# Side-chain replacements in a minibinder against the pEK499-p136 HEPN domain protein

The starting design is an 86-residue helical minibinder that lays its first and third helices against the target, the bacterial pEK499-p136 HEPN domain-containing protein.

Target sequence: MMYEDVIRDFAIRTKRNLAIIEQLHKNGMEAYETTQLVNSCLGLLVFPQQRFIKRIPETPIEQLIQEGWPVPQVTGQFPQVANLNELIRYLRNAIAHFNIQFIGDSENQIRLLRVWNTRGGTKTWEAELSVADLKKISERFS

Starting binder sequence: NREVREARRDAVARVERAAENYARVFRRFKDPDLARELKRKVRRAKREIRRARTLDEVFAALLKFNDEAMDLLELLLEHVQARKAQ

A model of the two together, with the target as the first chain:
Amino acid sequence: MMYEDVIRDFAIRTKRNLAIIEQLHKNGMEAYETTQLVNSCLGLLVFPQQRFIKRIPETPIEQLIQEGWPVPQVTGQFPQVANLNELIRYLRNAIAHFNIQFIGDSENQIRLLRVWNTRGGTKTWEAELSVADLKKISERFS
Amino acid sequence: NREVREARRDAVARVERAAENYARVFRRFKDPDLARELKRKVRRAKREIRRARTLDEVFAALLKFNDEAMDLLELLLEHVQARKAQ
């Protein structure tokens, strides 16, 4: 299985899972339950990726931008990831440690994921990635 | 080998943690039939993970469980929406 397939499968399943969970939330699921359900689903999805980390190329971030890849918006005073391998590692680490915040739009739909990494309780990286960006990533591996 | 054994243990733990959270949701919406279906899916997923001989087999079983759990939550959503339409 190629790393592109793993990333595509993750993006597709994440989009499906979030859509179902969002609808359950609108129908009476509490915020705590919603958060725990999302974290559980993402925990199932990120585990396969750890095998393929070494195989993800170190394509420079500038080349990804030139090729039209969605690149997450680093927030705060943190440096941007240098390459594709760092991008995927940082996203996976944030998800695996449940460092995720969901941001809804004016229609209460989940449109943005804020993700971060920590070391010793201190943030070392923070970024935002849209649900649309996850779809674009999936389409590039199709 | 050791990598596959560790992957099996980690995957079982993730299924168990997810199952606890899914079960709370089925109880919240009072759907005991789907909760029983979840328990069957959990048992099968754990058996498939424990007999897996490769990392690919562990990961496939885990992703299969994810898809089955989402199918059950989608059915739950349909049940909830049908009750509100009446």

The middle of the interface covers a nonpolar stretch of the target that includes Ile20, Leu24, Leu37, Cys41 and Leu44 and runs into the loop bearing Phe47 and Pro48. Salt bridges and hydrogen bonds surround it. All structures and effects here come from a prediction model, and no binding has been measured. Each candidate is built on the best design so far, called the parent, and compared with it.

## 1. Leucine in place of Phe59

The binder's Phe59, on helix 3, rests against target Phe47, Pro48 and Arg51. Leucine here is predicted to be neutral for binding, and the parent stays. Leu59 keeps target Pro48 and picks up Met1, which suggests that a smaller hydrophobic side chain can also serve beside this loop.

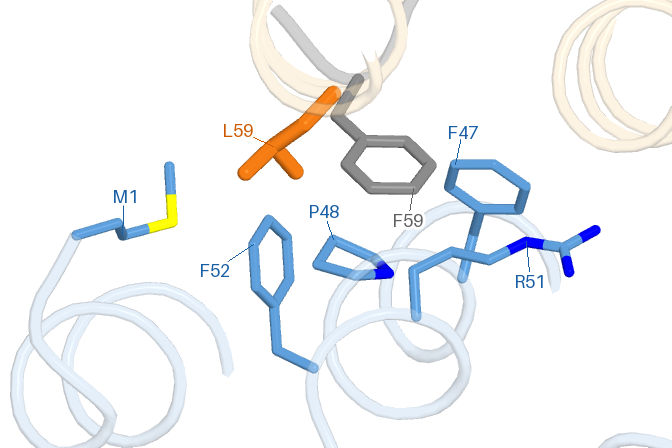
Leucine (new, orange) in place of binder Phe59 (old, gray), with target Met1, Phe47, Pro48 and Arg51 in blue. In every panel, a dashed line is a polar contact in that particular model; a bond that most other predictions lack is treated as absent in the text.

## 2. Methionine in place of Tyr22

On binder helix 1, Tyr22 lies against target Leu37 and Cys41. If methionine replaces it, binding is expected to go up, and this candidate becomes the parent.

Met22 only grazes target Leu37. Further along, helix 1 lets go of target Phe47, while binder Ala7 meets target Pro48 and binder Arg14 hydrogen-bonds to the backbone of target Val46. Removing the bulky ring may let the helix settle differently.

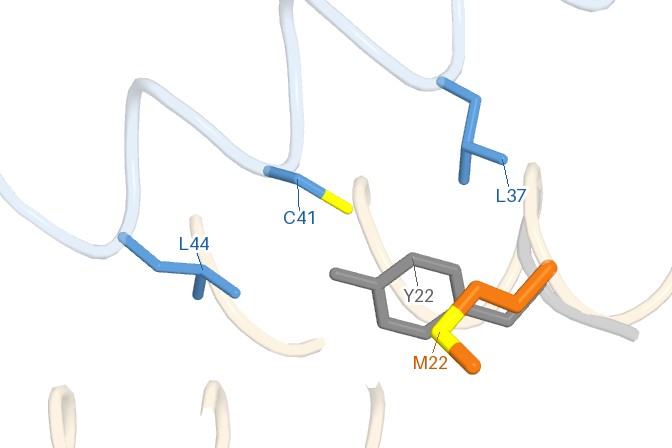
Methionine in place of binder Tyr22, with target Leu37, Cys41 and Leu44.

## 3. Phenylalanine in place of Leu77

Leu77, late in binder helix 3, touches target Gln23 and Leu24. In the phenylalanine variant, predicted recognition of the target is about equal to the parent's, so leucine stays. The ring contacts only target Gln23, and the position appears to have some latitude in shape.

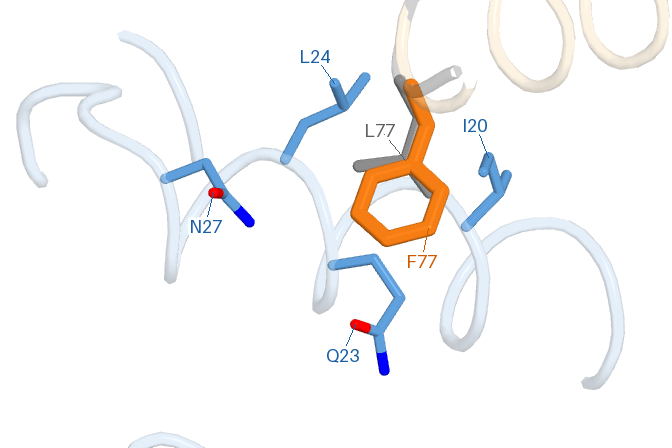
Phenylalanine in place of binder Leu77, with target Ile20, Gln23, Leu24 and Asn27.

## 4. Tyrosine in place of Glu3, asparagine in place of Asp67

Binder Glu3, on helix 1, hydrogen-bonds to target Gln49 and pairs with Arg51, while binder Asp67, on helix 3, pairs with target Arg13. Swapping in tyrosine and asparagine is predicted to leave a weaker binder, and neither is kept.

Tyr3 finds no lasting contact, and Asn67 holds target Arg13 by a hydrogen bond alone. Losing charge pairing with the target's arginines is a plausible cause, though the cost cannot be assigned to either replacement.

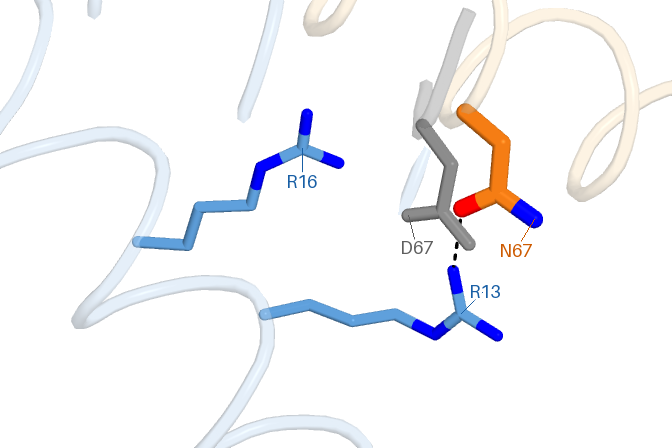
Asparagine in place of binder Asp67, with target Arg13 and Arg16.

## 5. Valine in place of Leu55, glutamine in place of Leu73

Both leucines are on binder helix 3, the first against target Phe47 and Gln49 in the parent, the second against target Leu24. Together, valine and glutamine are predicted to be detrimental to binding, and the parent stands.

Val55 only brushes target Phe47 and Arg51. Binder Gln73 hydrogen-bonds to target Asn17 and touches Leu37, but leaves Leu24. Poorer hydrophobic cover at either site could outweigh the new hydrogen bond.

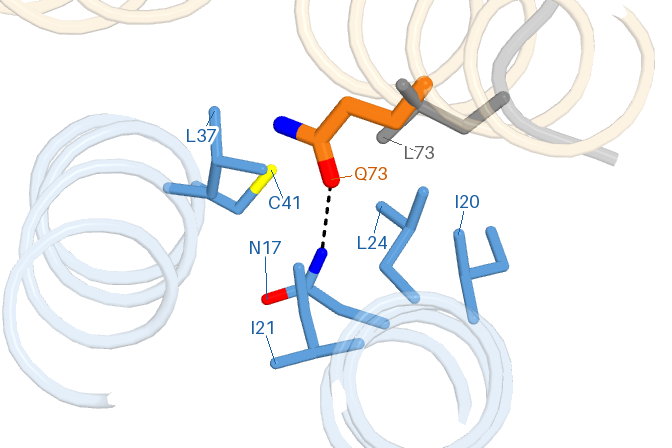
Glutamine in place of binder Leu73, with target Asn17, Leu24 and Leu37.

## 6. Tyrosine in place of Leu73

Here binder Leu73, which touches target Leu24, changes alone. With tyrosine in its place, computed binding goes down, so leucine is retained.

Tyr73 reaches both Leu24 and Leu37 of the target, yet binder Arg14 loses its hold on target Val46, and helix 1 returns to target Phe47. The larger ring may shift the binder out of its preferred seating.

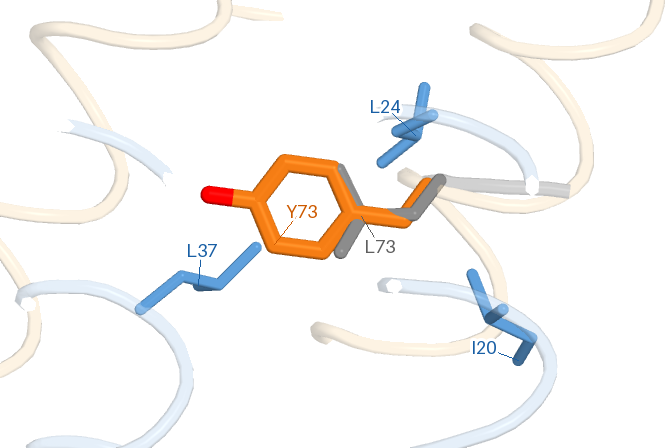
Tyrosine in place of binder Leu73, with target Ile20, Leu24 and Leu37.

## 7. Alanine in place of Asn21, glutamine in place of Leu55

Asn21, on binder helix 1, hydrogen-bonds to target Ser40 and the Gln36 backbone and touches Leu37. Binder Leu55 lies on target Phe47 and Gln49. In the variant with alanine and glutamine, modelled recognition improves over the parent, and both replacements are carried forward.

Ala21 sits against target Gln36 and Leu37 without hydrogen bonds, and binder Gln55 moves onto target Pro48. Binder Val25 and Leu73 close on target Leu37, and binder Asp56 regains its salt bridge to target Arg51. A small residue at 21 may allow a closer approach, but either replacement could be responsible.

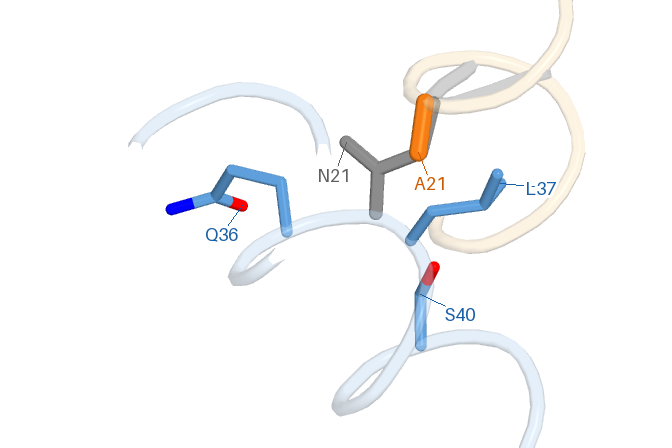
Alanine in place of binder Asn21, with target Gln36, Leu37 and Ser40.

## 8. Isoleucine in place of Leu62, glutamine in place of Leu76

On binder helix 3, Leu62 skims target Leu44 and Val46, and Leu76 rests on target Leu24. Swapping in isoleucine and glutamine is expected to weaken binding, and the pair is dropped.

Ile62 meets target Leu44 and Gln76 still reaches target Leu24, but binder Phe59 loses target Leu45 and Val46. Branching near the backbone at 62 might disturb the loop contacts, or an amide at 76 might suit its nonpolar neighbor poorly.

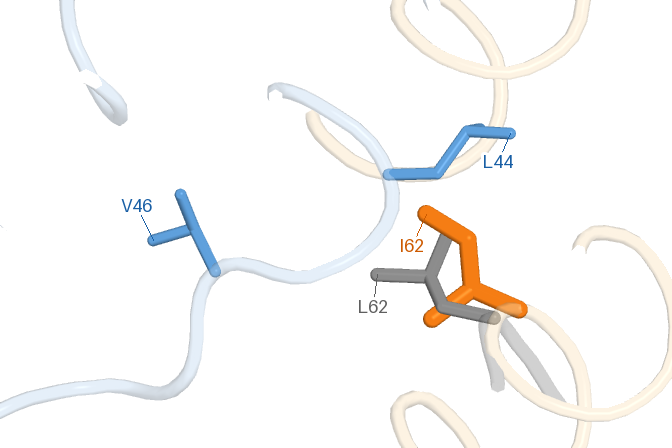
Isoleucine in place of binder Leu62, with target Leu44 and Val46.

## 9. Asparagine in place of Ala18, isoleucine in place of Leu62

Ala18, on binder helix 1, fits against target Ser40 and Leu44, while binder Leu62 lightly touches target Leu44 and Val46. Applied to this binder, the two replacements are predicted to harm binding and are not kept.

Asn18 hydrogen-bonds to target Ser40, and Ile62 contacts target Leu44, Phe47 and Pro48. However, binder Val25, Leu63 and Asn66 lose target Leu37, Leu45 and Leu44, respectively. Crowding at 18 is possible, but isoleucine is common to this candidate and the previous one and may contribute.

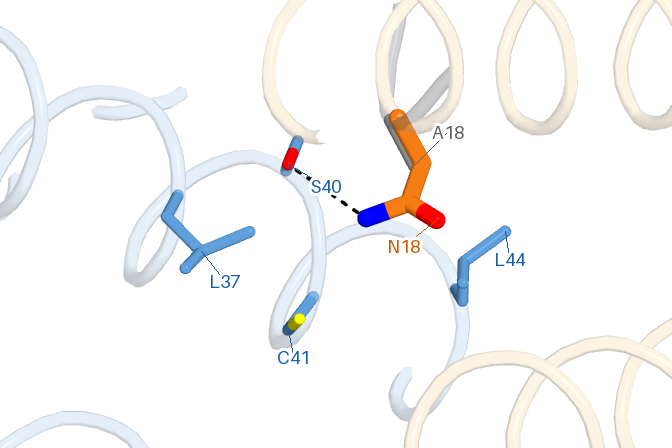
Asparagine in place of binder Ala18, with target Leu37, Ser40, Cys41 and Leu44.

## 10. Arginine in place of Lys84

Lys84, near the binder's C terminus, hydrogen-bonds to target Asn27. If arginine replaces it, predicted binding stays flat, and the parent is unchanged. Arg84 adds packing and a backbone hydrogen bond with the same target residue, but extra contacts at this rim seem to count for little.

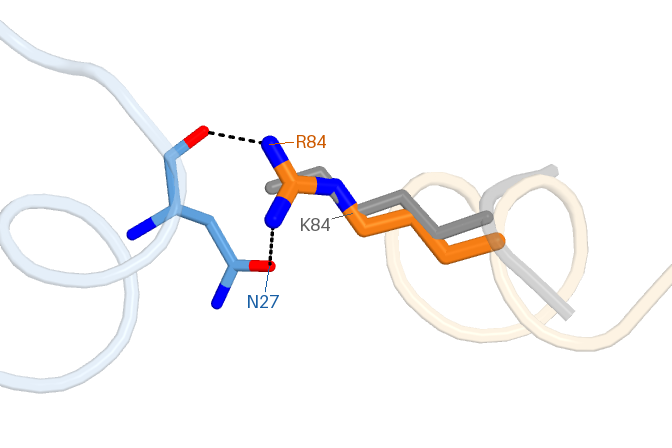
Arginine in place of binder Lys84, with target Asn27.

## 11. Threonine in place of Leu63

Leu63, on binder helix 3, contacts target Arg13 and Leu45. In the threonine variant, computed recognition is poorer than in the parent, so leucine stays.

Thr63 keeps only target Arg13, and binder Phe59 slips off target Leu45, Val46 and Pro48 toward Gln49. The longer nonpolar side chain probably helps seat this part of the helix on the loop.

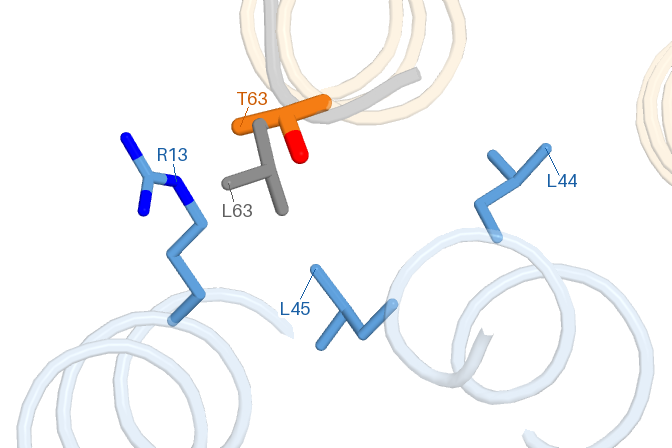
Threonine in place of binder Leu63, with target Arg13, Leu44 and Leu45.

## 12. Phenylalanine in place of Asp56

Asp56, early in binder helix 3, forms a salt bridge with target Arg51. Swapping in phenylalanine gives a binder predicted to be weaker, and it is set aside. Phe56 lies on target Met1, a contact that apparently does not repay the lost charge pair.

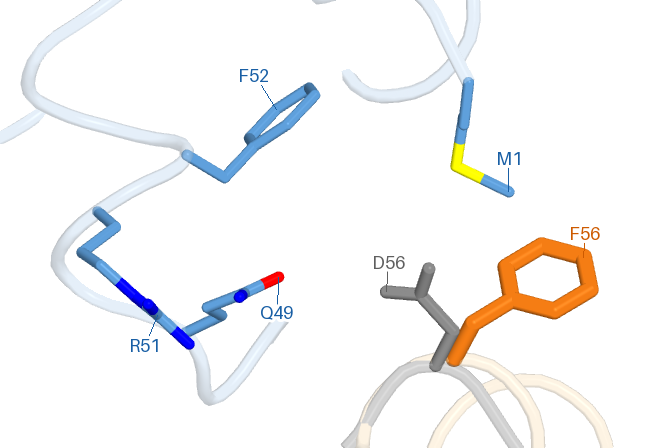
Phenylalanine in place of binder Asp56, with target Met1, Gln49, Arg51 and Phe52.

## 13. Tyrosine in place of Phe29

Phe29, at the end of binder helix 1, covers target Asn27, Gly28 and Met29. Tyrosine here is predicted to be neutral for binding and is not adopted. Tyr29 trades that packing for a hydrogen bond to the backbone of target Met29, and the two may roughly cancel.

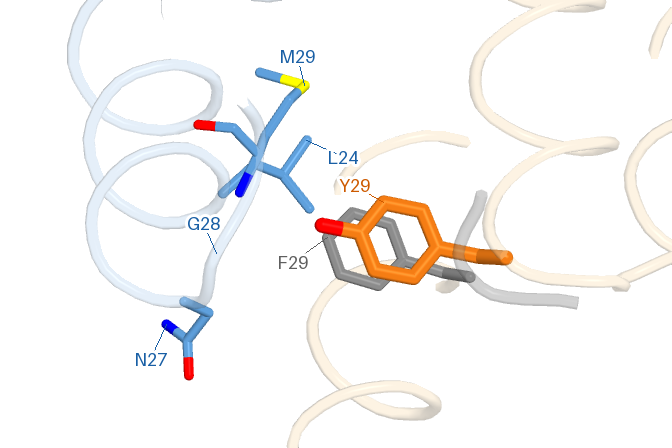
Tyrosine in place of binder Phe29, with target Asn27, Gly28 and Met29.

## 14. Phenylalanine in place of Arg17, glutamate in place of Asp71

Arg17, on binder helix 1, leans on target Phe98, and Asp71, on binder helix 3, pairs with target Arg16. If both replacements are applied, binding is expected to go down, and the parent remains.

Phe17 spreads over target Asn39, Ser40 and Phe98, while binder Ala21 and Val25 lose target Leu37. Binder Glu71 keeps its charge but has no stable partner. The ring may prop helix 1 away, or the longer acid may be misaligned for the salt bridge.

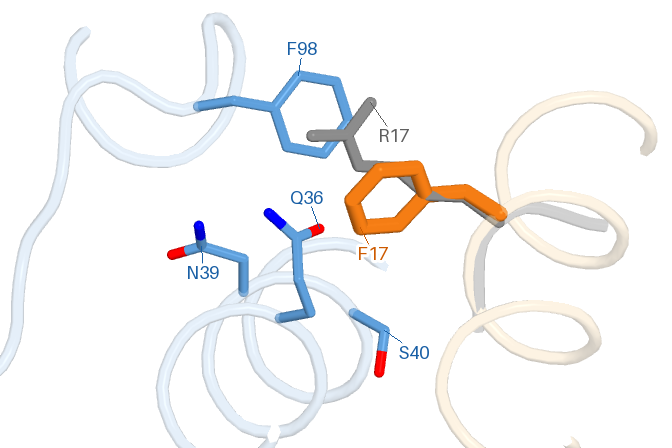
Phenylalanine in place of binder Arg17, with target Gln36, Asn39, Ser40 and Phe98.

## 15. Isoleucine in place of Met22

Binder Met22 makes only glancing contact with target Leu37. In the isoleucine variant, modelled recognition is poorer than in the parent, so methionine is kept.

Ile22 presses on target Cys41, as tyrosine does in the starting design, and binder Ala18 and Ala21 lose target Ser40 and Gln36, respectively. Taken together, the three residues suggest that a flexible, unbranched chain fits best here.

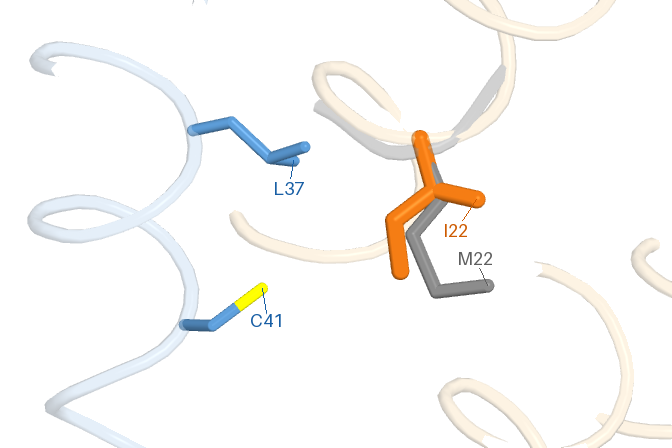
Isoleucine in place of binder Met22, with target Leu37 and Cys41.

## 16. Methionine in place of Phe65

Phe65, on binder helix 3, sits against target Leu44. Applied to this binder, methionine is predicted to be beneficial for binding, and the candidate becomes the parent. Met65 scarcely reaches target Leu44, and binder Leu63 loses target Leu45, so the contacts do not explain the gain.

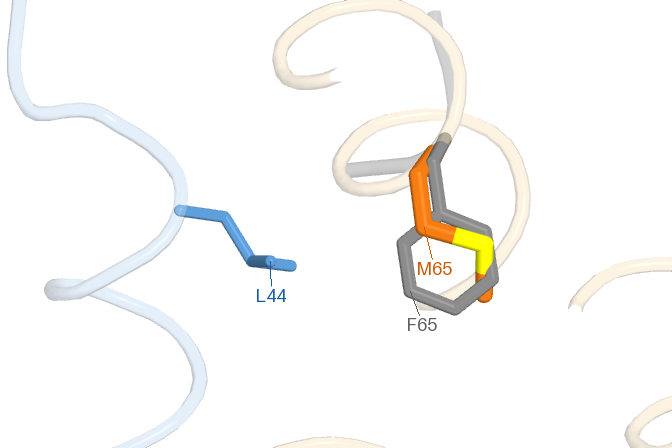
Methionine in place of binder Phe65, with target Leu44.

## 17. Isoleucine in place of Asn66

Asn66, midway along binder helix 3, hydrogen-bonds to target Asn17 and nestles against Leu44 and Leu45. Swapping in isoleucine is predicted to leave a far weaker binder, and asparagine stays.

Ile66 touches target Cys41 and Leu44, but its side chain cannot hydrogen-bond. Binder Arg14 also loses its bond to the backbone of target Gly43. A likely cost is leaving target Asn17 without a polar partner within the interface.

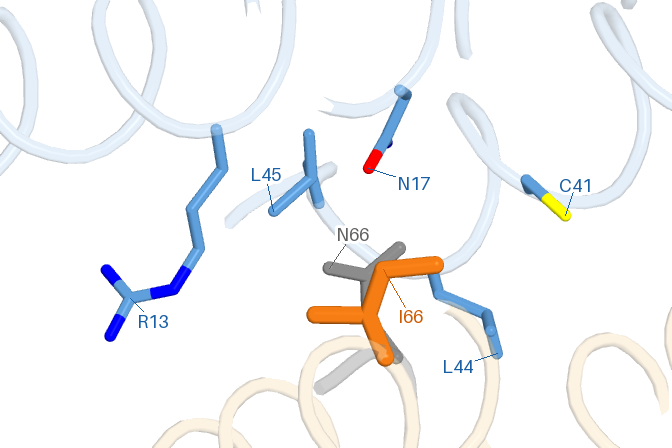
Isoleucine in place of binder Asn66, with target Asn17, Cys41, Leu44 and Leu45.

## The resulting design and what the target favors

The best design is candidate 16, predicted to bind far better than the start and with a confidently modelled interface. It carries alanine in place of Asn21, methionine in place of Tyr22, glutamine in place of Leu55 and methionine in place of Phe65.

Final binder sequence: NREVREARRDAVARVERAAEAMARVFRRFKDPDLARELKRKVRRAKREIRRARTQDEVFAALLKMNDEAMDLLELLLEHVQARKAQ

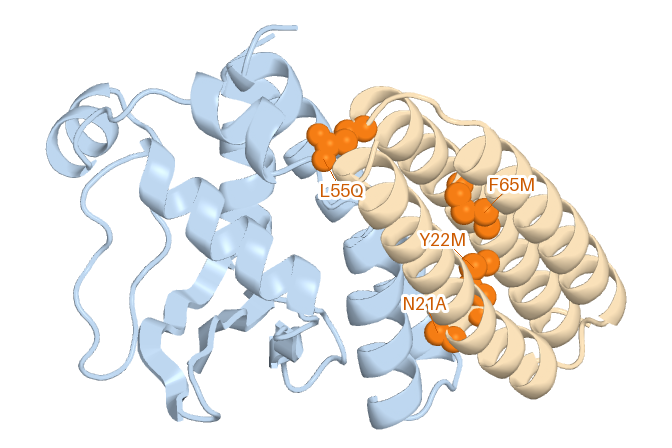
The final complex, with the target pale blue, the binder pale orange and the side chains that differ from the start as orange spheres.

On binder helix 3, the predictions favor asparagine at 66 facing target Asn17, flanked by nonpolar side chains: phenylalanine or leucine at 59, and leucine at 63 and 73. They also favor an acid at 56 for target Arg51. Aspartates at binder 67 and 71 appear to suit target Arg13 and Arg16, though that evidence comes from paired replacements.

On binder helix 1, the favored design has a flexible methionine at 22, Arg14 bonded to the target backbone, and alanines at 18 and 21, whose support is again from paired replacements only. Binder positions 29, 77 and 84 tolerate similar side chains without predicted gain.

The predictions argue against aromatic bulk at binder positions 22, 65 and 73, isoleucine at 22, threonine at 63 and giving up the salt bridge at 56. Most strongly, they argue against trading the hydrogen bond of binder Asn66 for hydrophobic contact.